Reshaping a minibinder against an ABC transporter ATPase

We began with a minibinder of 64 residues, which laid a loop and its second helix against the ATPase component of an ABC-type multidrug transport system from Flavobacteriaceae. Every structure here was modelled, and every effect on binding was computed from those models, not measured.

Here is the target: MKNVLEVDSIQKYVNKNFSLSDIYLRCGTGDVLGIFGRNGSGKSMLLKIIFGKENADNKFIRINNQLFKTAYKKPDTIVYLPQNSFLPKNLSVKKILNLYFDRETVAAILEDEFLETMYLSKISELSGGELRYLELKLLLKSTAKFVLLDEPLNALLPILREKIIRLIAIEKASKGIIITDHDFSNLSSITTQNYLMNNGTLKKITGVEDLVLWNYLPTSYTL

And here is the starting binder: SDDEKLEKIADKNLYYTFGPINGISEVIDDEEERKEAVKEMLEKYLEHFDDELKEKVKELLRRQ

Structure prediction before any mutation:
């Protein structure tokens, strides 16, 4: 099944030094949109506005041509990876997986030996990286049409980053995925479309030379 | 009871955002663990509710 998310005309005054404007993007099933930019460029705020957690002075969020103010309120529509942990600390990984998935899906997830080793641990006993990996697995294996990931690889060891990258490559078959990072090389192998976020504005990147032109990559970078 | 109301709210409303997809009482047998988990889930997700539901949840949590 194919779905389309269109984000149009987001405007938000934040303060005299920063505003969101000139925001347009389109994410369909099978897309992995990379949004790159420095810290403070507006990436996190943009994802929150699309999700419906953050207000804007103007926005048009359409999913299959239907307009939404708060897309997350419609079932199976959109999920968002928050910066802070969203899982209850007293529960085991076992209970979390069984809350979020049916038996067949839990069995498939536990073929991931990393999750199997923490299966009986409480959420409070996980390291930040372990917890982030679990959270990513929950969102990427969900039935949502769109998954918004704010710098998801930042806290992960390289082997776990590789596992998540492979999972994204699989899960995009049924979902549209929007993912932010400040390092283009982290995501270049899996993104289907790329955008640069600079001081509150969003520009679609049509080739690697745009990143060099905007001083996002060094001039020595080549295809 | 207020605990049952909170659990039902968590089951139904959180199911579609960050919440569980199975019944919480089906997965968490221990009553104290279940009450604590429901409370923590609702508090973490409170800002995602519309104003009417948010006030209802706040009132029920206050009576805990």
């Amino acid at each position: 099944m194919k779905n389309v998310l269109e984000v149009d005309s987001i405007q938000k005054y934040v303060n005299k030094n920063f505003s969101l404007s000139d925001i347009y993007l389109r994410c369909g099933t099978g897309d992995v949109l990379g949004i790159f930019g420095r810290n403070g460029s507006g990436k996190s705020m943009l994802l929150k506005i699309i999700f419906g957690k953050e207000n804007a002075d103007n926005k048009f969020i359409r999913i299959n041509n239907q307009l939404f103010k708060t897309a997350y309120k419609k079932p199976d529509t959109i999920v968002y990876l928050p910066q802070n942990s969203f899982l209850p600390k007293n529960l085991s990984v076992k209970k979390i997986l069984n809350l979020y998935f049916d038996r067949e899906t839990v069995a498939a997830i536990l073929e991931d030996e990393f999750l199997e080793t923490m299966y009986l641990s409480k959420i409070s006993e996980l390291s930040g990286g372990e917890l982030r990996y679990l959270e990513l697995k929950l969102l990427l294996k969900s039935t949502a049409k769109f998954v918004l990931l704010d710098e998801p690889l930042n806290a992960l060891l390289p082997i776990l980053r590789e596992k998540i990258i492979r999972l994204i490559a699989i899960e995009k078959a049924s979902k549209g995925i929007i993912i932010t990072d400040h390092d283009f090389s982290n995501l270049s192998s899996i993104t289907t479309q790329n955008y640069l976020m600079n001081n509150g504005t969003l520009k679609k990147i049509t080739g690697v030379e745009d990143l060099v032109l905007w001083n996002y990559l060094p001039t020595s970078y080549t295809l | 009871s207020d605990d049952e109301k909170l659990e039902k709210i968590a089951d139904k409303n959180l199911y579609y955002t960050f919440g569980p997809i199975n019944g919480i009482s089906e997965v968490i047998d221990d009553e104290e663990e279940r009450k604590e988990a429901v409370k923590e889930m609702l508090e973490k997700y409170l800002e995602h509710f519309d104003d009417e539901l948010k006030e209802k949840v706040k009132e029920l949590l206050r009576r805990q």

The binder's loop placed F18 against target F86, while its I21 and N22 formed hydrogen bonds to the target backbone between N98 and F101. The second helix ran along the target loop from F86 to L91, and binder E33 made a salt bridge with target K95. At each step, a script applied one or more mutations to the best binder so far, which I'll call the baseline.

The first step was N22S, at the loop asparagine that hydrogen-bonded to the backbone of target N98, L99 and F101. Compared with the baseline, it was predicted to reduce affinity sharply. No reliable bound arrangement emerged. Serine is shorter and lacks the amide, so it probably could not reach the same backbone groups.

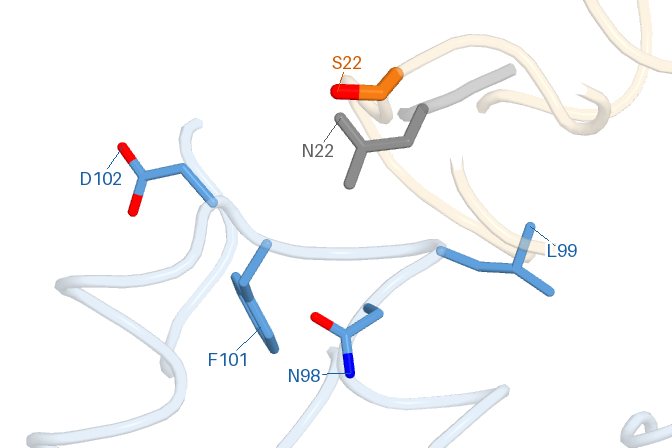
N22S near target N98, L99 and F101, with the old side chain in gray, the new one in orange and target residues in blue. In every panel, a dashed line is a polar contact in that particular model; the text follows the consensus of the predictions, so the two can differ.

Step two, K44L, changed a lysine on the second helix that lay against target F86 and L87. The prediction was an improvement, and this became the baseline. The leucine rested on target L87 and P88, a nonpolar surface that plausibly suited it better than a charged residue. Elsewhere, binder E40, H48 and F49 gained contacts with target N90, N84 and Y72, respectively, while binder Y45 let go of target F86.

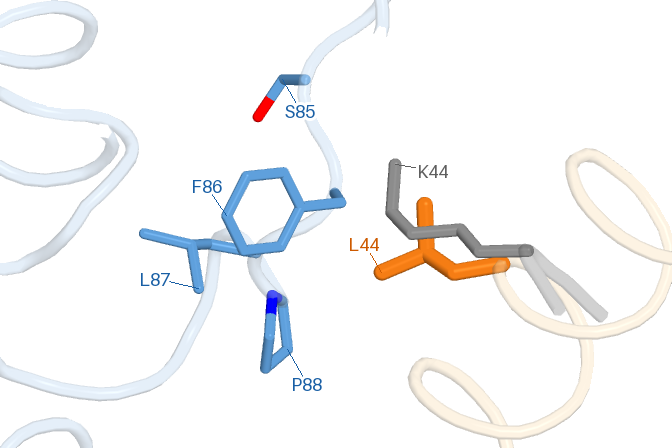
K44L beside target F86, L87 and P88.

Step three was N13H+I21Y. In the binder's first helix, N13 had no regular partner, while I21 in the loop touched target L99 and Y100. Given this pair, predicted binding dropped, so the baseline stood. The histidine found no partner either, the tyrosine kept only target Y100, and binder H48 and F49 lost contacts. Those losses may explain the drop, but we cannot pin it on either mutation.

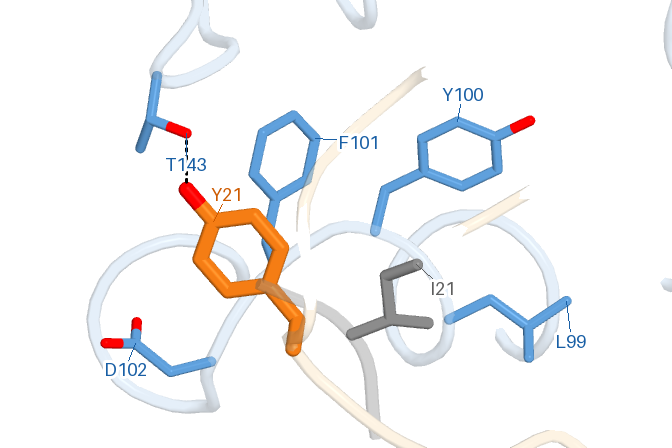
I21Y with target L99, Y100, F101 and D102.

Next came P20G+E36A. The loop proline grazed target D76, Y100 and T143, and the second-helix glutamate grazed target N90. Under these mutations, modelled binding was essentially unaffected, and they were not kept. The glycine brushed target L99 and Y100, the alanine made no lasting contact, and binder L14 reached target L99. Apparently neither original side chain contributed much.

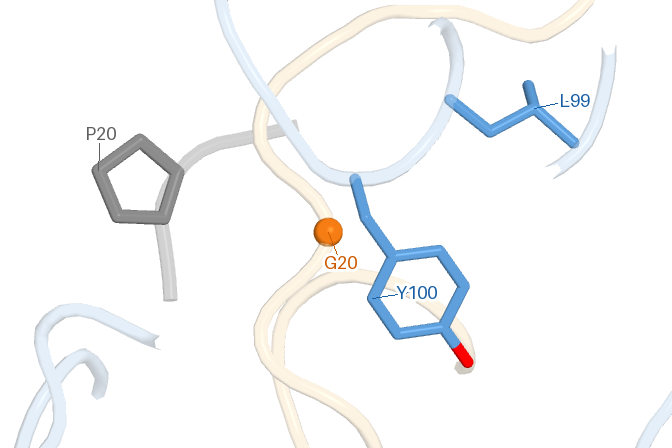
P20G near target L99 and Y100, with the old binder superimposed on the new pose.

Step five, F18M+F49R, replaced two loop phenylalanines, the first against target F86, Y100 and L139, the second against target F51 and Y72. Per the model, this probably impaired recognition, and it was discarded. The methionine met target Y100, F101, L138 and S142, while the arginine retained only target Y72. Giving up ring-to-ring contacts at either site could have been the cost.

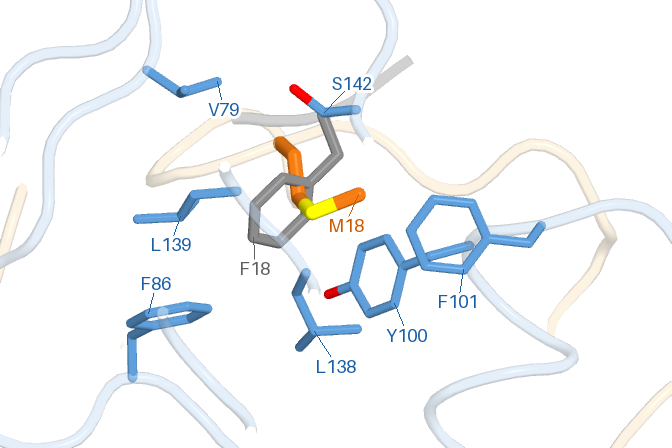
F18M among target F86, Y100, F101, L138, L139 and S142.

Step six was Y16R, at a first-helix tyrosine that leaned on target K73. Relative to the baseline, it was predicted to reduce affinity, and was set aside. The arginine only skimmed target Y72 and I78, and binder E40 and H48 lost contacts too. A ring can lie along a lysine's carbon chain, whereas a second positive charge was probably unwelcome there.

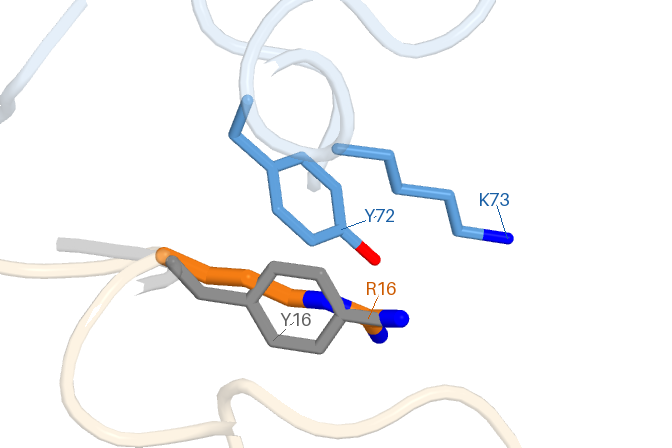
Y16R beside target Y72 and K73.

In step seven, I28V shortened a loop residue resting on target L91. The computed result was no real change from the baseline, so isoleucine stayed. Valine, one carbon smaller, scarcely reached target L91 and K95, which suggested that close packing here mattered little.

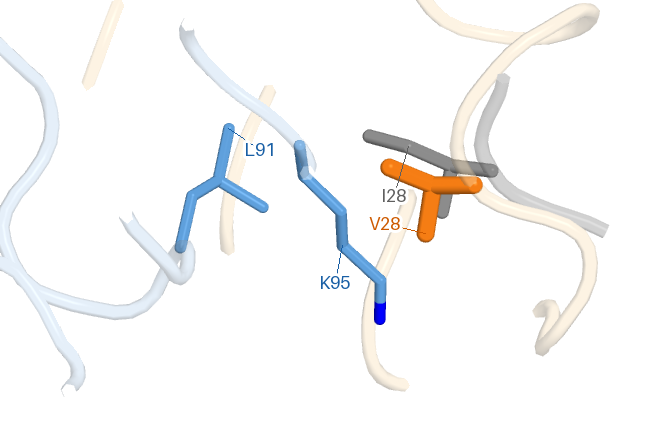
I28V near target L91 and K95.

Step eight combined Y16F+N22F+E33K+A37N. The original residues touched target K73, the target backbone around L99, target K95 and target L91, respectively. With all four changed, predicted binding fell steeply, and the baseline stood. The binder could not be placed with confidence, so we have only chemistry to go on. Losing the asparagine's amide, facing a lysine with another lysine, and putting a polar group against leucine were all plausible costs.

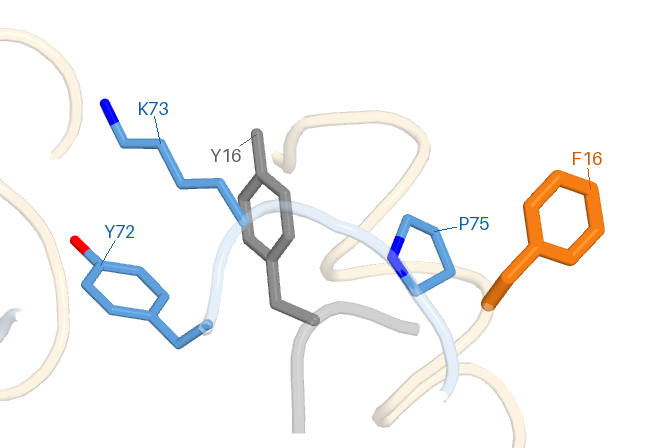
Y16F near target Y72, K73 and P75, with the variant superimposed on the earlier pose.

Step nine was F18A+P20G+I21Y+M41L. In the binder's loop, F18 touched target F86, Y100 and L139, the proline made only glancing contacts, and the isoleucine lay on target L99 and Y100. The second-helix methionine rested on target P88. Under these mutations, predicted binding was better, and all four entered the baseline.

The alanine sat against target Y100 and L138, the glycine remained marginal, and the leucine kept target P88. The tyrosine spread across target Y100, F101 and D102, with a main-chain hydrogen bond to target L99. Binder L14 gained target L99, and binder T17 met target F86 and hydrogen-bonded to target Y100, although binder N22 lost its bond to target F101. Perhaps a smaller residue at 18 and a more flexible loop let the first helix settle closer. Notice that I21Y had earlier belonged to a losing pair, so its effect may have depended on its neighbours.

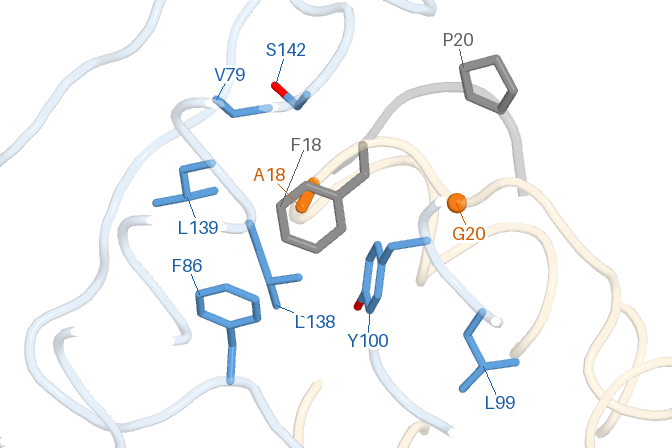
F18A+P20G among target F86, L99, Y100, L138 and L139.

Step ten, A18V+L41K, altered the alanine on target Y100 and L138 and the leucine on target P88. Per the model, this probably impaired recognition severely, and neither was kept. The valine moved to target D76, S142 and A144, the lysine hardly met target P88 and Y100, and the first helix lost several contacts. A branched side chain may have fitted poorly at 18, or a charge poorly at 41.

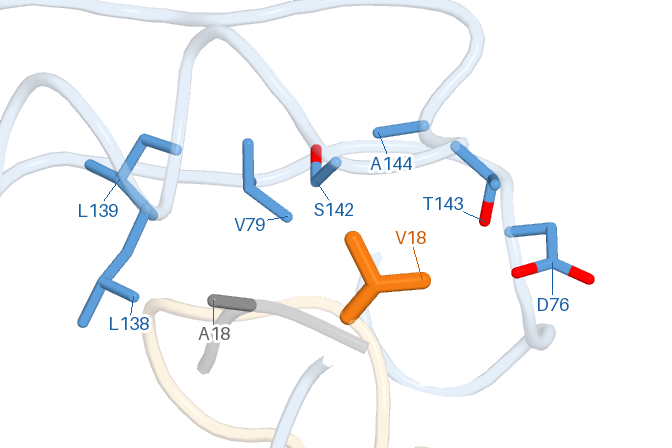
A18V near target D76, L138, S142 and A144.

Step eleven, A18E+E40W, changed that same alanine and a second-helix glutamate that lay on target P88 and hydrogen-bonded to target K89 and N90. Compared with the baseline, the pair was predicted to reduce affinity greatly, and was dropped. The binder shifted, leaving its new glutamate just brushing target T143. The tryptophan bonded to the backbone of target F86 and touched target L87, P88, I96 and Y100, but binder L14 and Y16 lost contacts. The large ring may have found its place at the expense of the surrounding fit.

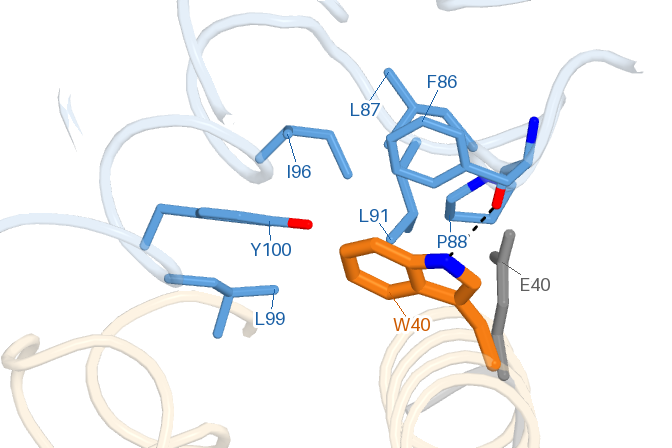
E40W among target F86, L87, P88, I96 and Y100, with the old binder superimposed on the new pose.

Step twelve was Y21W, at the loop tyrosine covering target Y100, F101 and D102. The prediction showed no appreciable change from the baseline, so tyrosine remained. Tryptophan made the same contacts, including the main-chain bond to target L99. Either ring seemed sufficient to cover this patch.

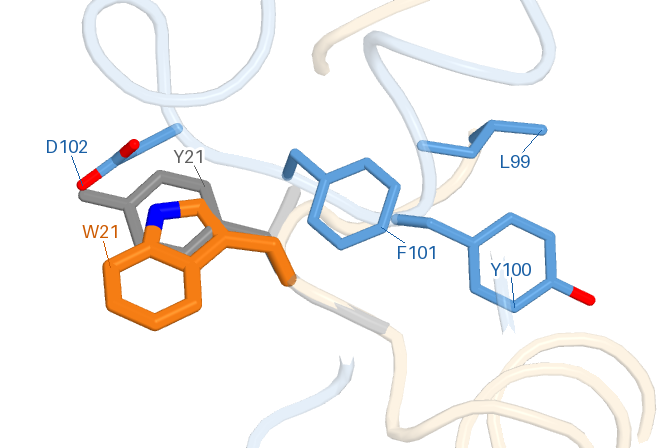
Y21W beside target L99, Y100, F101 and D102.

Step thirteen brought L14F+Y15D+Y16P+A18V. Along the first helix, the leucine touched target L99 and Y100, the first tyrosine target P75, and the second target Y72 and K73. The loop alanine touched target Y100 and L138. Given these mutations, modelled binding dropped a long way, and the baseline held. In a shifted pose, the phenylalanine kept the leucine's partners, the aspartate bonded to target Y100, the proline grazed target Y72, and the valine met target V79 and Y100. Binder T17 lost its contacts. Proline may have distorted the helix, though its effect was not isolated.

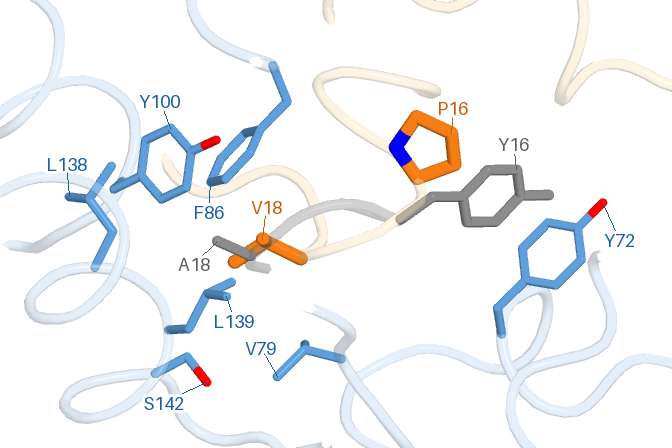
Y16P+A18V near target Y72, V79, F86 and Y100.

Step fourteen was N22L+G23L, in the loop. The asparagine bonded to the backbone of target N98 and L99, and the glycine lightly touched target L99. Under this pair, computed binding was much worse, and it was rejected. No convincing pose was found. Leucine has no hydrogen-bonding side chain, and both original residues allow turns that it disfavors, so the loop may have lost its shape as well as an anchor.

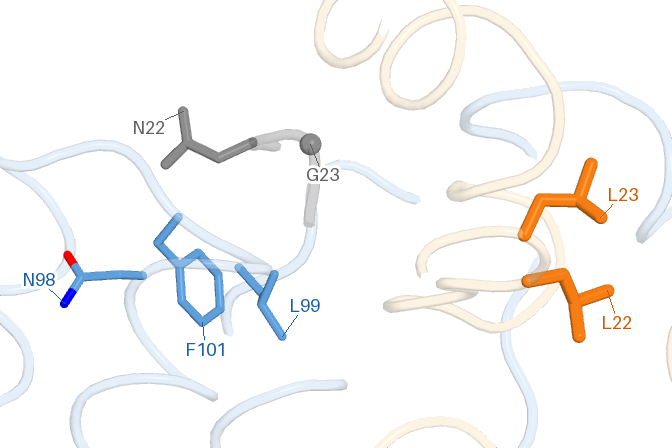
N22L+G23L near target N98, L99 and F101, with the variant superimposed on the earlier pose.

Step fifteen, N13H+R34K, changed a residue in each of the first two helices, neither in consistent contact with the target. Per the model, it probably enhanced recognition, and both mutations joined the baseline. The lysine still had no partner, but the histidine hydrogen-bonded to the backbone of target F86. That bond was the likelier cause, although the pair was not separated. It had been absent in step three, so the intervening mutations may have brought it within reach.

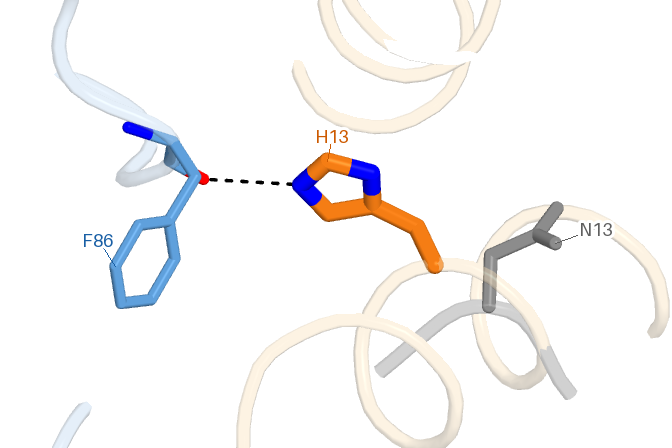
N13H beside target F86.

Step sixteen was V27A+L44Y+F49L+E52D. The loop valine lay on target K95, N98 and L99, and the helical leucine on target F86, L87 and P88. Beyond the second helix, the phenylalanine touched target F51 and Y72, and the glutamate formed a salt bridge with target K73. This set was predicted to reduce affinity drastically, and was not retained. With no dependable pose, I can only suggest that three shortened side chains lost their reach while tyrosine crowded the target loop.

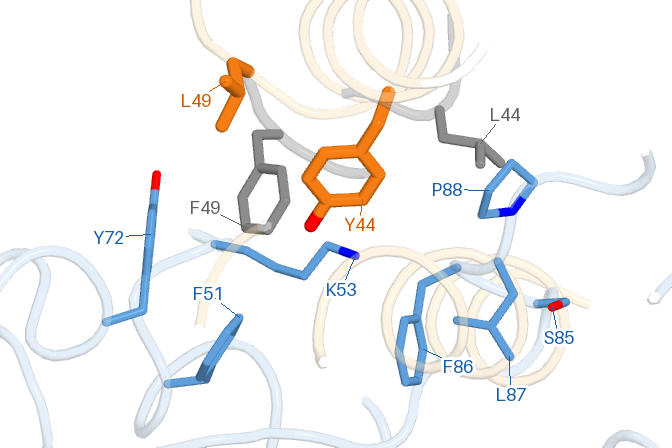
L44Y+F49L near target F51, Y72, F86, L87 and P88, with the variant superimposed on the earlier pose.

Step seventeen, Y16R+E32K, replaced the tyrosine on target Y72 and K73 and a second-helix glutamate with no regular partner. The prediction was a large regression from the baseline, which stayed. The binder shifted, its arginine moved to target P75, and its lysine remained unengaged. Binder H13 and T17 both lost their hold. As in step six, a positive charge near target K73 was a likely problem.

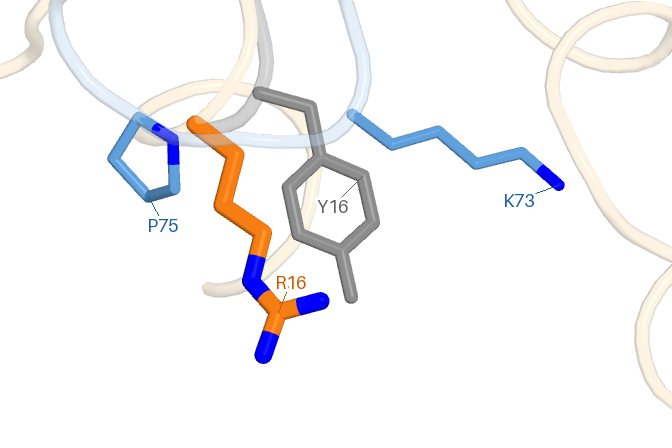
Y16R near target K73 and P75, with the old binder superimposed on the new pose.

The best design was therefore the one from step fifteen, carrying N13H+F18A+P20G+I21Y+R34K+M41L+K44L. It had a confidently modelled interface and was predicted to bind far better than the start.

Here is its sequence: SDDEKLEKIADKHLYYTAGGYNGISEVIDDEEEKKEAVKELLELYLEHFDDELKEKVKELLRRQ

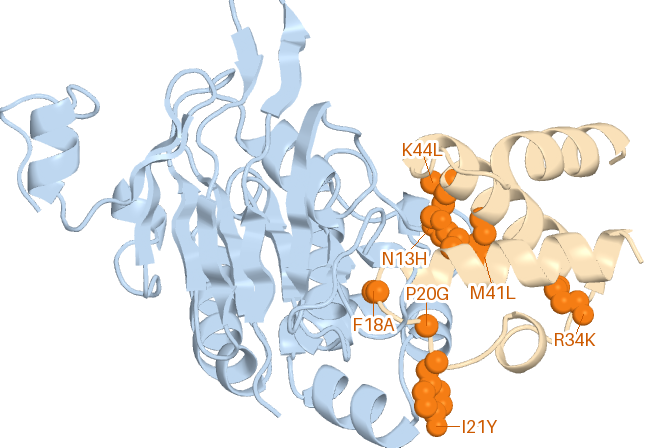
The whole final complex, with the target in pale blue, the binder in pale orange and side chains that differ from the start as orange spheres.

So what did this target want? The predictions favored asparagine at binder position 22, bonding to the target backbone at N98 and L99; every variant that replaced it fared far worse. Nearby, they favored alanine at 18 together with an aromatic ring at 21, over target Y100, though that combination arrived with other mutations. On the binder's first helix, they favored tyrosine at 16 against target Y72 and K73, supported by leucine at 14 and hydrogen bonds from positions 13 and 17.

On the binder's second helix, the predictions favored leucine at 44 and, less certainly, at 41, against the nonpolar surface around target P88. The best binder also kept its E40 bonded to target K89 and N90, its F49 on target F51 and Y72, and acidic side chains facing target K95 and K73, though none was tested alone. The predictions argued against arginine at binder position 16 and, from combined mutations only, against proline there, valine or glutamate at 18, tryptophan at 40, lysine at 41 and tyrosine at 44.